Designing a nanobody against an archaeal PqqD family protein

The target is a PqqD family protein from Archaea, or possibly one domain of it.

Target sequence: MCDLMNLIELENHPLARAVPLKMPVEFYVDGEIGPHPSLPEVTGKIVTIVIEKKFNKFERVLAKIFRAPPHLKRVLDHKNSLLWELIDGDRDFLSICRYMDQTYNEDVAPVGQRVAMGLKTFERLRLIRIYYREEE

Starting nanobody: QVQLQESGGGLVQAGGSLRLSCAASGSISSDDSMGWYRQAPGKQREFVAISFDGYIWYAGSVKGRFTISRDNAKNTVYLQMNSLEPEDTAVYYCNVLTETDSYWGQGTQVTVSA

In silico complex, binder last:
Amino acid sequence: MCDLMNLIELENHPLARAVPLKMPVEFYVDGEIGPHPSLPEVTGKIVTIVIEKKFNKFERVLAKIFRAPPHLKRVLDHKNSLLWELIDGDRDFLSICRYMDQTYNEDVAPVGQRVAMGLKTFERLRLIRIYYREEE
Amino acid sequence: QVQLQESGGGLVQAGGSLRLSCAASGSISSDDSMGWYRQAPGKQREFVAISFDGYIWYAGSVKGRFTISRDNAKNTVYLQMNSLEPEDTAVYYCNVLTETDSYWGQGTQVTVSA
């Protein structure tokens, strides 16, 4: 299946010059290895991100009663785990899209939209920061 | 599951306008991506416009002429198409992208006559 947001249109994408960088959040990888490119920093494993909870007064009472941990874990599926592992502060949006498309093809179509949504979701959750290159 | 129904297509003369609608049934978050793609005869399906979390972008060929908007209360995305050209003739598809899945409508035909 062809990429429904082809590479030419990706150059016009608002994220075309975006370079994502992980914020200093705790995460780990384990579990089943999925499809992934042969890159030293990429394991293909499931990523779990550890997020600090902000409890309201009621929730703090419940957490003490049930001994709930102060952190929320977000377990990413294989596709979002690969997306997370591809974020290195140097690789730009177009390169990330290429790796995702080459690895998952139809399962991430339309790849530009899927990657953009993933990156903006990570940004909204303050898990990454997005820098923009001024020139190509 | 999410089901999508496009409407608003039809025949229009060059320079005219049409408004497409796509209503989604099922559970849609305001954080989910809603957008429009199109496929002309003999061509690959191509990106038109996307709305996601207040973030909007357009294909270069339609920027300035088309406007995407979204009513999250109705789970509906709209495409206002102005200054239509014969090259805009295509089947227009609604797309919803959730965290885990991609959903497509059946498409609505837009035909722009010279």
């Amino acid at each position: 299946m062809c990429d429904l947001m082809n590479l030419i249109e990706l150059e016009n994408h608002p994220l075309a010059r975006a370079v994502p960088l992980k914020m200093p959040v705790e995460f780990y990888v384990d579990g089943e290895i999925g499809p992934h490119p042969s890159l030293p920093e990429v394991t293909g494993k499931i990523v779990t991100i550890v997020i600090e909870k902000k409890f309201n007064k009621f929730e703090r009472v419940l957490a003490k009663i049930f001994r709930a941990p102060p952190h929320l874990k977000r377990v990413l599926d294989h596709k979002n785990s690969l997306l997370w592992e591809l974020i290195d502060g140097d690789r730009d949006f177009l390169s990330i899209c290429r790796y995702m498309d080459q690895t998952y093809n139809e399962d991430v179509a339309p790849v530009g939209q899927r990657v953009a949504m993933g990156l903006k979701t990570f940004e909204r959750l303050r898990l990454i920061r997005i820098y923009y290159r001024e020139e190509e | 599951q999410v089901q999508l129904q496009e409407s608003g297509g039809g025949l229009v003369q060059a320079g005219g306008s049409l408004r497409l609608s796509c209503a989604a049934s099922g559970s849609i978050s305001s954080d989910d991506s809603m957008g429009w793609y199109r496929q002309a005869p003999g061509k690959q399906r191509e990106f038109v416009a996307i709305s996601f979390d207040g973030y909007i972008w357009y294909a270069g060929s339609v920027k300035g002429r088309f406007t995407i908007s979204r009513d999250n209360a109705k789970n509906t995305v709209y495409l206002q198409m102005n200054s239509l050209e014969p090259e805009d003739t295509a089947v227009y598809y609604c797309n919803v992208l959730t965290e885990t899945d991609s959903y497509w409508g059946q498409g609505t035909q837009v035909t722009v006559s010279a």

The site is largely helical, taking in the target's N-terminal region and its stretch from Pro110 to Arg124, which includes the basic Arg114, Lys120 and Arg124. Numbering is sequential along each chain, without an antibody scheme. All structures and outcomes here are model predictions, plausible but untested. Each mutant is compared with the parent sequence, the best design so far.

Does the nanobody attach better with F52V in CDR2 and E99P in CDR3? No, it is predicted to attach less well. In the parent sequence, Phe52 lies against the target's Met117 and Lys120, and the Glu99 backbone hydrogen-bonds to Arg114. The mutant has no reliable placement. Valine's shorter reach or proline's rigidity could be responsible.

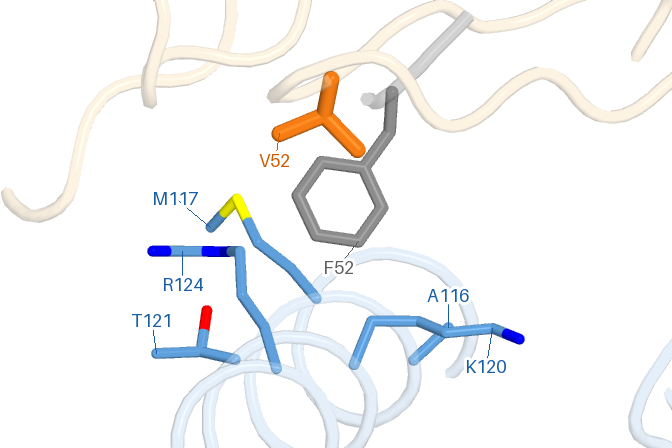
F52V near target Met117 and Lys120, with the old side chain gray, the new one orange and target residues blue. These views use one predicted model apiece and draw its polar contacts as dashes; the discussion ignores those that don't recur across predictions.

Would I50K, in CDR2, be a gain or a loss for binding? A predicted loss. Ile50 rests against the target's Gln113, and with lysine the model cannot settle on a complex. A long, positive side chain may sit poorly opposite this basic surface.

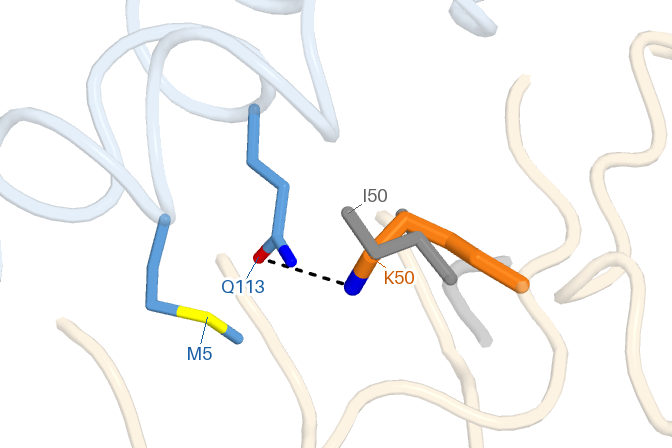
I50K with target Met5 and Gln113.

Could I50D weaken the interaction? Unlikely; it is expected to strengthen it. Asp50 only grazes Gln113, but the nanobody shifts. Its Phe52 reaches the target's Ala116, Asp53 forms a salt bridge with Lys120, and Trp57 hydrogen-bonds to the Glu9 backbone. Meanwhile Ser33 gives up its bond and packing with Gln113, and Glu99 its bond to Arg114. The benefit seems to come from this reseating, perhaps helped by negative charge. I50D joins the parent sequence.

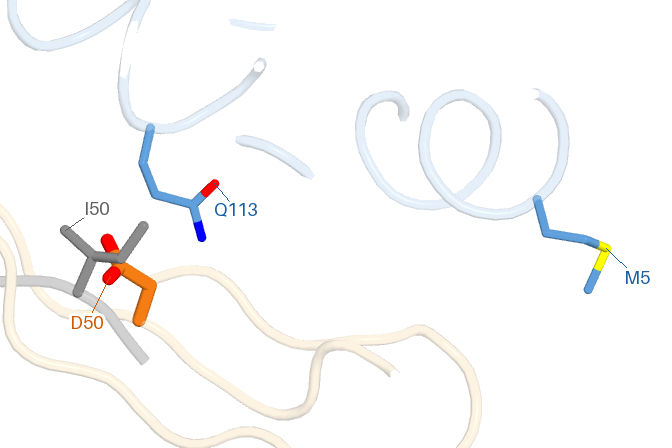
I50D with target Met5 and Gln113.

Do W57F in CDR2 and T100S in CDR3 hurt binding? Yes, predicted binding suffers badly, and no dependable complex emerges. Besides its hydrogen bond, Trp57 covers the target's Glu9, Leu10, Asn12, His13, Pro14 and Gln113, whereas Thr100 just brushes Arg114. Phenylalanine is smaller and lacks the ring NH, making it the likelier cause, though the edits are not separated.

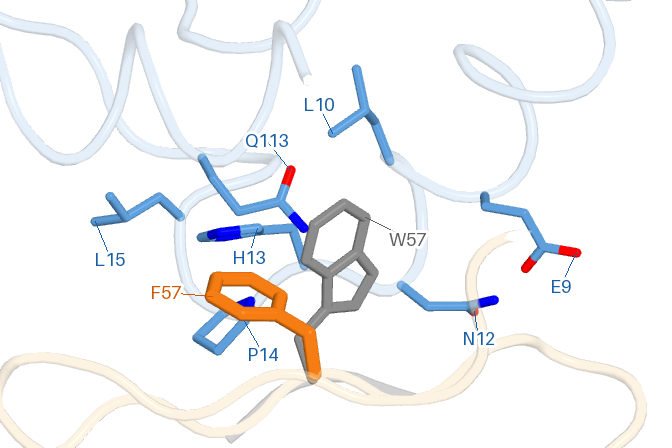
W57F overlaid on the parent's pose, with target Glu9, His13 and Pro14.

Is binding preserved with D101H, in CDR3? No, it is predicted to fall sharply. Asp101 makes a backbone hydrogen bond to the target's Arg114, and the mutant's position is uncertain. Histidine has the same backbone, so the contact alone explains little; lost negative charge or an altered loop shape may matter.

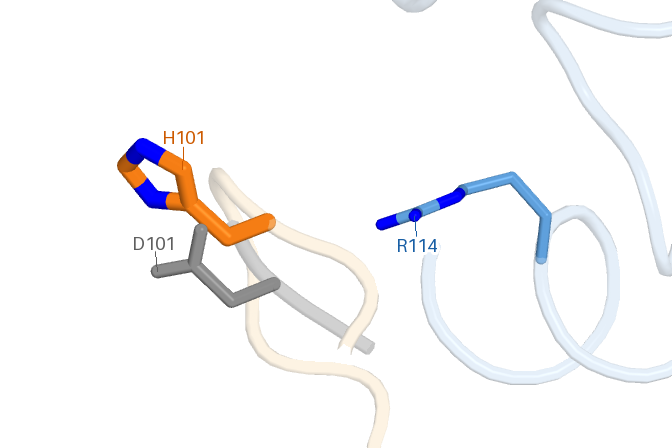
D101H with target Arg114.

Does E99D, in CDR3, lose or gain affinity? It loses predicted affinity. Glu99 skims the target's Arg114, Met117 and Thr121, while aspartate skims only Arg114. The charge is unchanged, so reach may count, although such faint contacts are thin evidence.

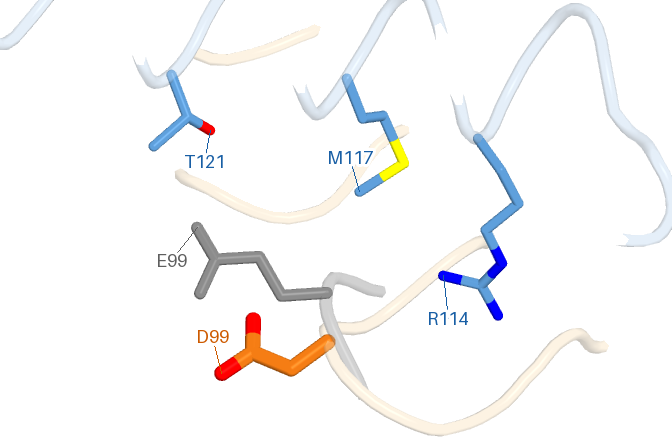
E99D with target Arg114, Met117 and Thr121.

With Y55S and W57Q, both in CDR2, does the nanobody attach better? No, far less well in the model, which finds no convincing arrangement. Tyr55 leans on the target's Pro14, Leu15 and Lys120, next to the patch under Trp57. Replacing both rings with smaller polar groups probably removes too much nonpolar surface.

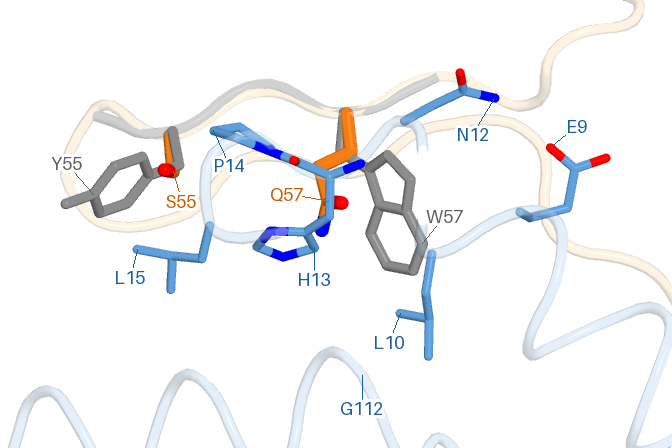
Y55S and W57Q overlaid on the parent's pose, with target Glu9, Pro14 and Leu15.

Would D31L in CDR1, with I56E in CDR2, be a gain or a loss? A computed gain. Leu31 gives up aspartate's salt bridge to the target's Arg124 but still lies against that residue. Glu56, like isoleucine before it, hardly meets Pro14. Exposed salt bridges can be worth little, and leucine may suit arginine's hydrocarbon stem, but neither edit can claim the credit alone. Both are carried forward.

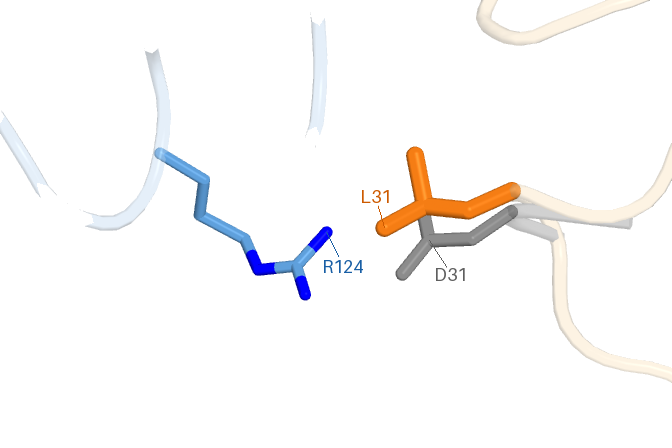
D31L with target Arg124.

Could Y55K in CDR2 and T98Q in CDR3 weaken the interaction? Yes, probably by a lot, and the mutant cannot be placed with confidence. Tyr55 contacts the target's Pro14 and Leu15, and the Thr98 backbone bonds to Arg114. Lysine may be a poor partner for that nonpolar patch, or glutamine may disturb the loop.

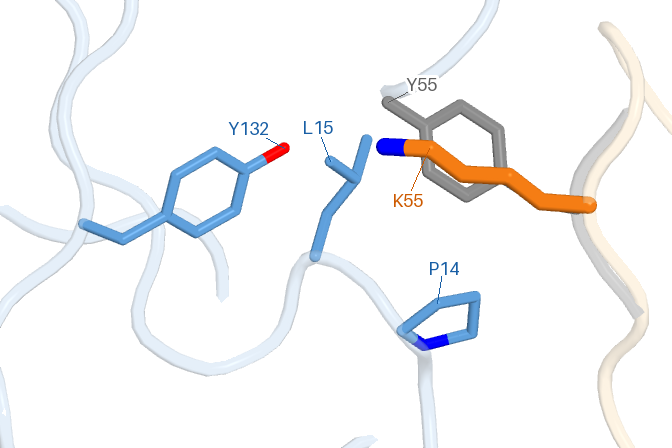
Y55K overlaid on the parent's pose, with target Pro14 and Leu15.

Does S33G, in CDR1, hurt binding? Yes, predicted binding drops steeply. Ser33 lightly touches the target's Gln113, and glycine lightly touches Met117 instead. The nanobody's Leu97 picks up Met117, but Phe52 loses it, and Trp57 loses both its Glu9 hydrogen bond and its contact with Gly112. Serine may help hold its neighbours in place.

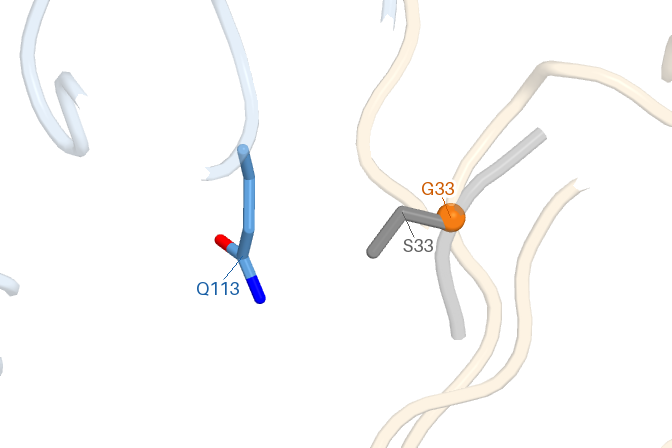
S33G with target Gln113.

Is binding preserved with S33E? No, the model has it greatly reduced, with no trustworthy complex. Where serine just reaches the target's Gln113, a longer, charged glutamate may not fit. Together with the glycine mutant, this suggests a small side chain is preferred to a large one or none.

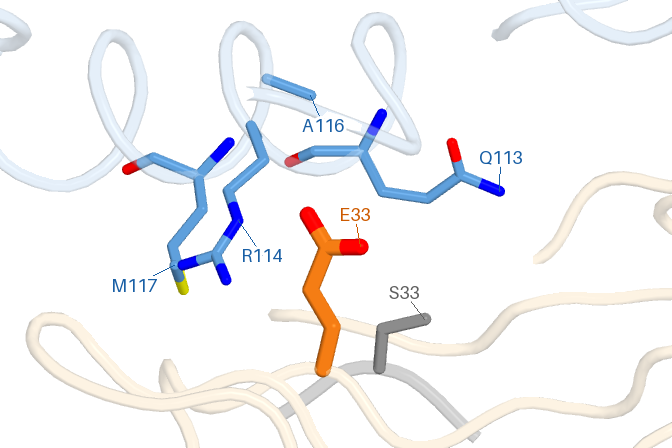
S33E with target Gln113, Arg114 and Met117.

Does Y55F lose or gain affinity? It is expected to lose affinity. Phenylalanine drops tyrosine's hydroxyl, keeps the packing against the target's Pro14 and Leu15, and adds Lys120. These contacts do not explain the loss.

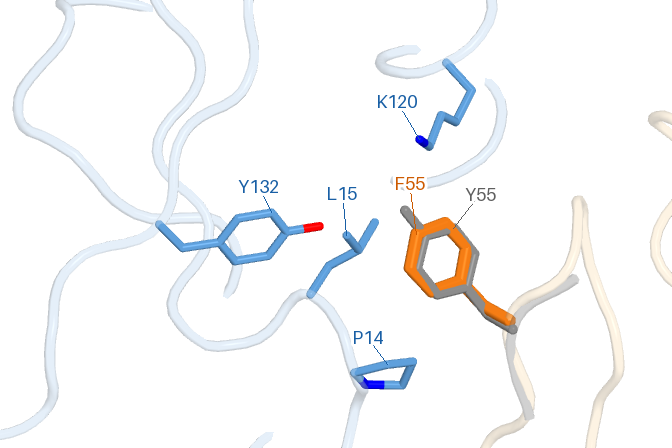
Y55F with target Pro14, Leu15 and Lys120.

Does the nanobody attach better with F52E and D101V? No, it is predicted to attach much less well, and its placement is unresolved. Phe52 covers the target's Ala116, Met117 and Lys120, where glutamate would risk burying a charge. Valine also removes Asp101, whose backbone bonds to Arg114 and whose replacement by histidine is costly. Either edit could suffice.

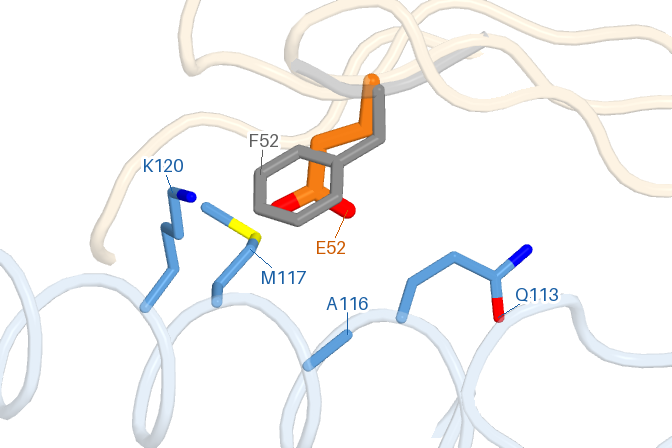
F52E overlaid on the parent's pose, with target Ala116, Met117 and Lys120.

Would Y55L with T100V be a gain or a loss? A gain, by prediction. Leu55 keeps tyrosine's contacts with the target's Pro14 and Leu15, while Val100 loses threonine's faint touch on Arg114 and has no consistent partner. Leucine may fit the nonpolar patch better than a ring does, or valine may favor a useful loop shape. Both edits enter the parent sequence.

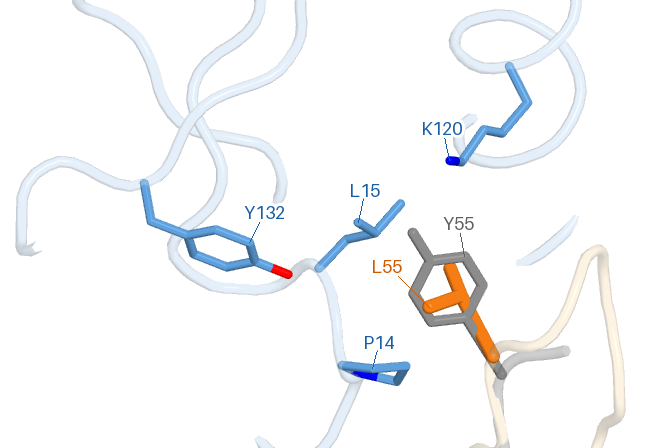
Y55L with target Pro14, Leu15 and Lys120.

Could D53S in CDR2 and S102W in CDR3 weaken the interaction? Yes, the model suggests they do. Asp53 forms salt bridges with the target's Lys120 and Arg124, while serine merely rests against Lys120. Trp102 replaces a glancing contact with Arg114 by packing against Met1, Cys2 and Pro110. The nanobody's Phe52 trades Met117 and Lys120 for His13 and Pro14, and Leu55 leaves Leu15. The new surface apparently fails to repay these losses.

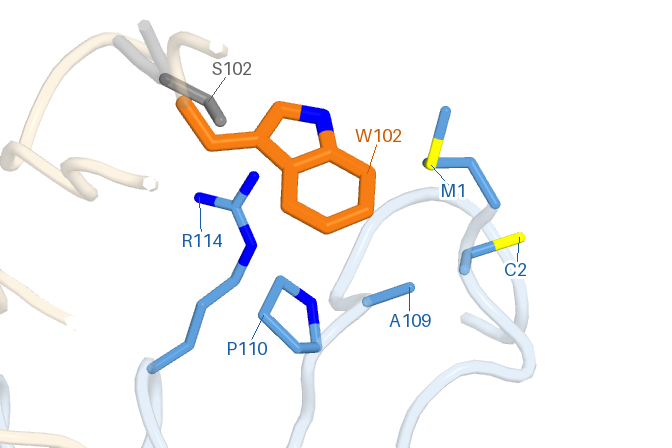
S102W with target Met1, Cys2 and Pro110.

Does F52L hurt binding? No, it is predicted to help. Leucine keeps phenylalanine's contacts with the target's Ala116, Met117 and Lys120. The nanobody's Leu31 now also meets Lys120 and Thr121, and Ser33 meets Met117. A slimmer side chain that still reaches the helix may let CDR1 settle closer. This edit is kept.

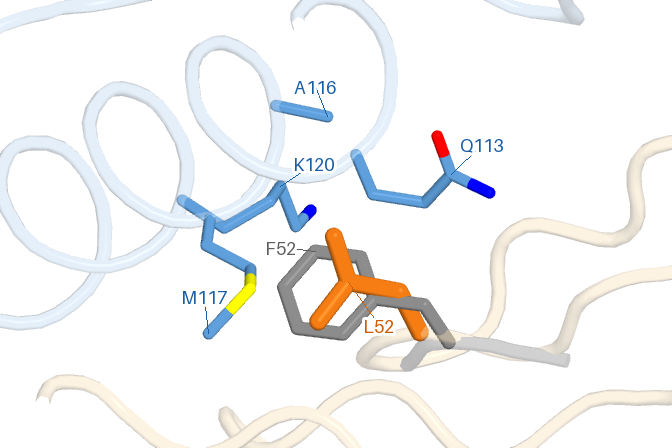
F52L with target Ala116, Met117 and Lys120.

That mutant is the best design overall, carrying D31L, I50D, F52L, Y55L, I56E and T100V. Its predicted binding is far better than the starting nanobody's, and its interface is modelled with confidence.

Final nanobody: QVQLQESGGGLVQAGGSLRLSCAASGSISSLDSMGWYRQAPGKQREFVADSLDGLEWYAGSVKGRFTISRDNAKNTVYLQMNSLEPEDTAVYYCNVLTEVDSYWGQGTQVTVSA

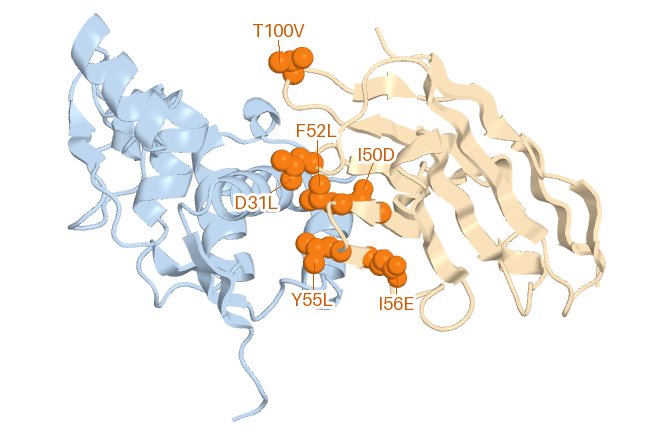
The final complex, with the target pale blue, the nanobody pale orange and side chains that differ from the start as orange spheres.

What, then, does this target want? The predictions favor nonpolar side chains along its helix: the nanobody's Leu52 against Ala116, Met117 and Lys120, Leu31 against Lys120, Thr121 and Arg124, and Leu97 against Pro110, Gln113, Arg114 and Met117. Beside them, the nanobody's Leu55 covers Pro14 and Leu15, and Trp57 supplies a broad ring and a hydrogen bond to the Glu9 backbone.

The favored polar partners are the nanobody's Asp53 for Lys120 and Arg124, despite the target's nearby Glu123, along with Tyr37 for Gln113, the Thr98 backbone for Arg114 and the Gly60 backbone for Glu9. The predictions also favor serine at nanobody position 33, aspartate at 50 and 101, and glutamate at 99, though none is a major contact in the final complex.

They argue against glycine or glutamate at 33, lysine at 50, phenylalanine at 55, aspartate at 99 and histidine at 101. Less firmly, since those edits come in pairs, they discourage shrinking Trp57, removing the charge of Asp53, or putting small or charged side chains at 52 and 55.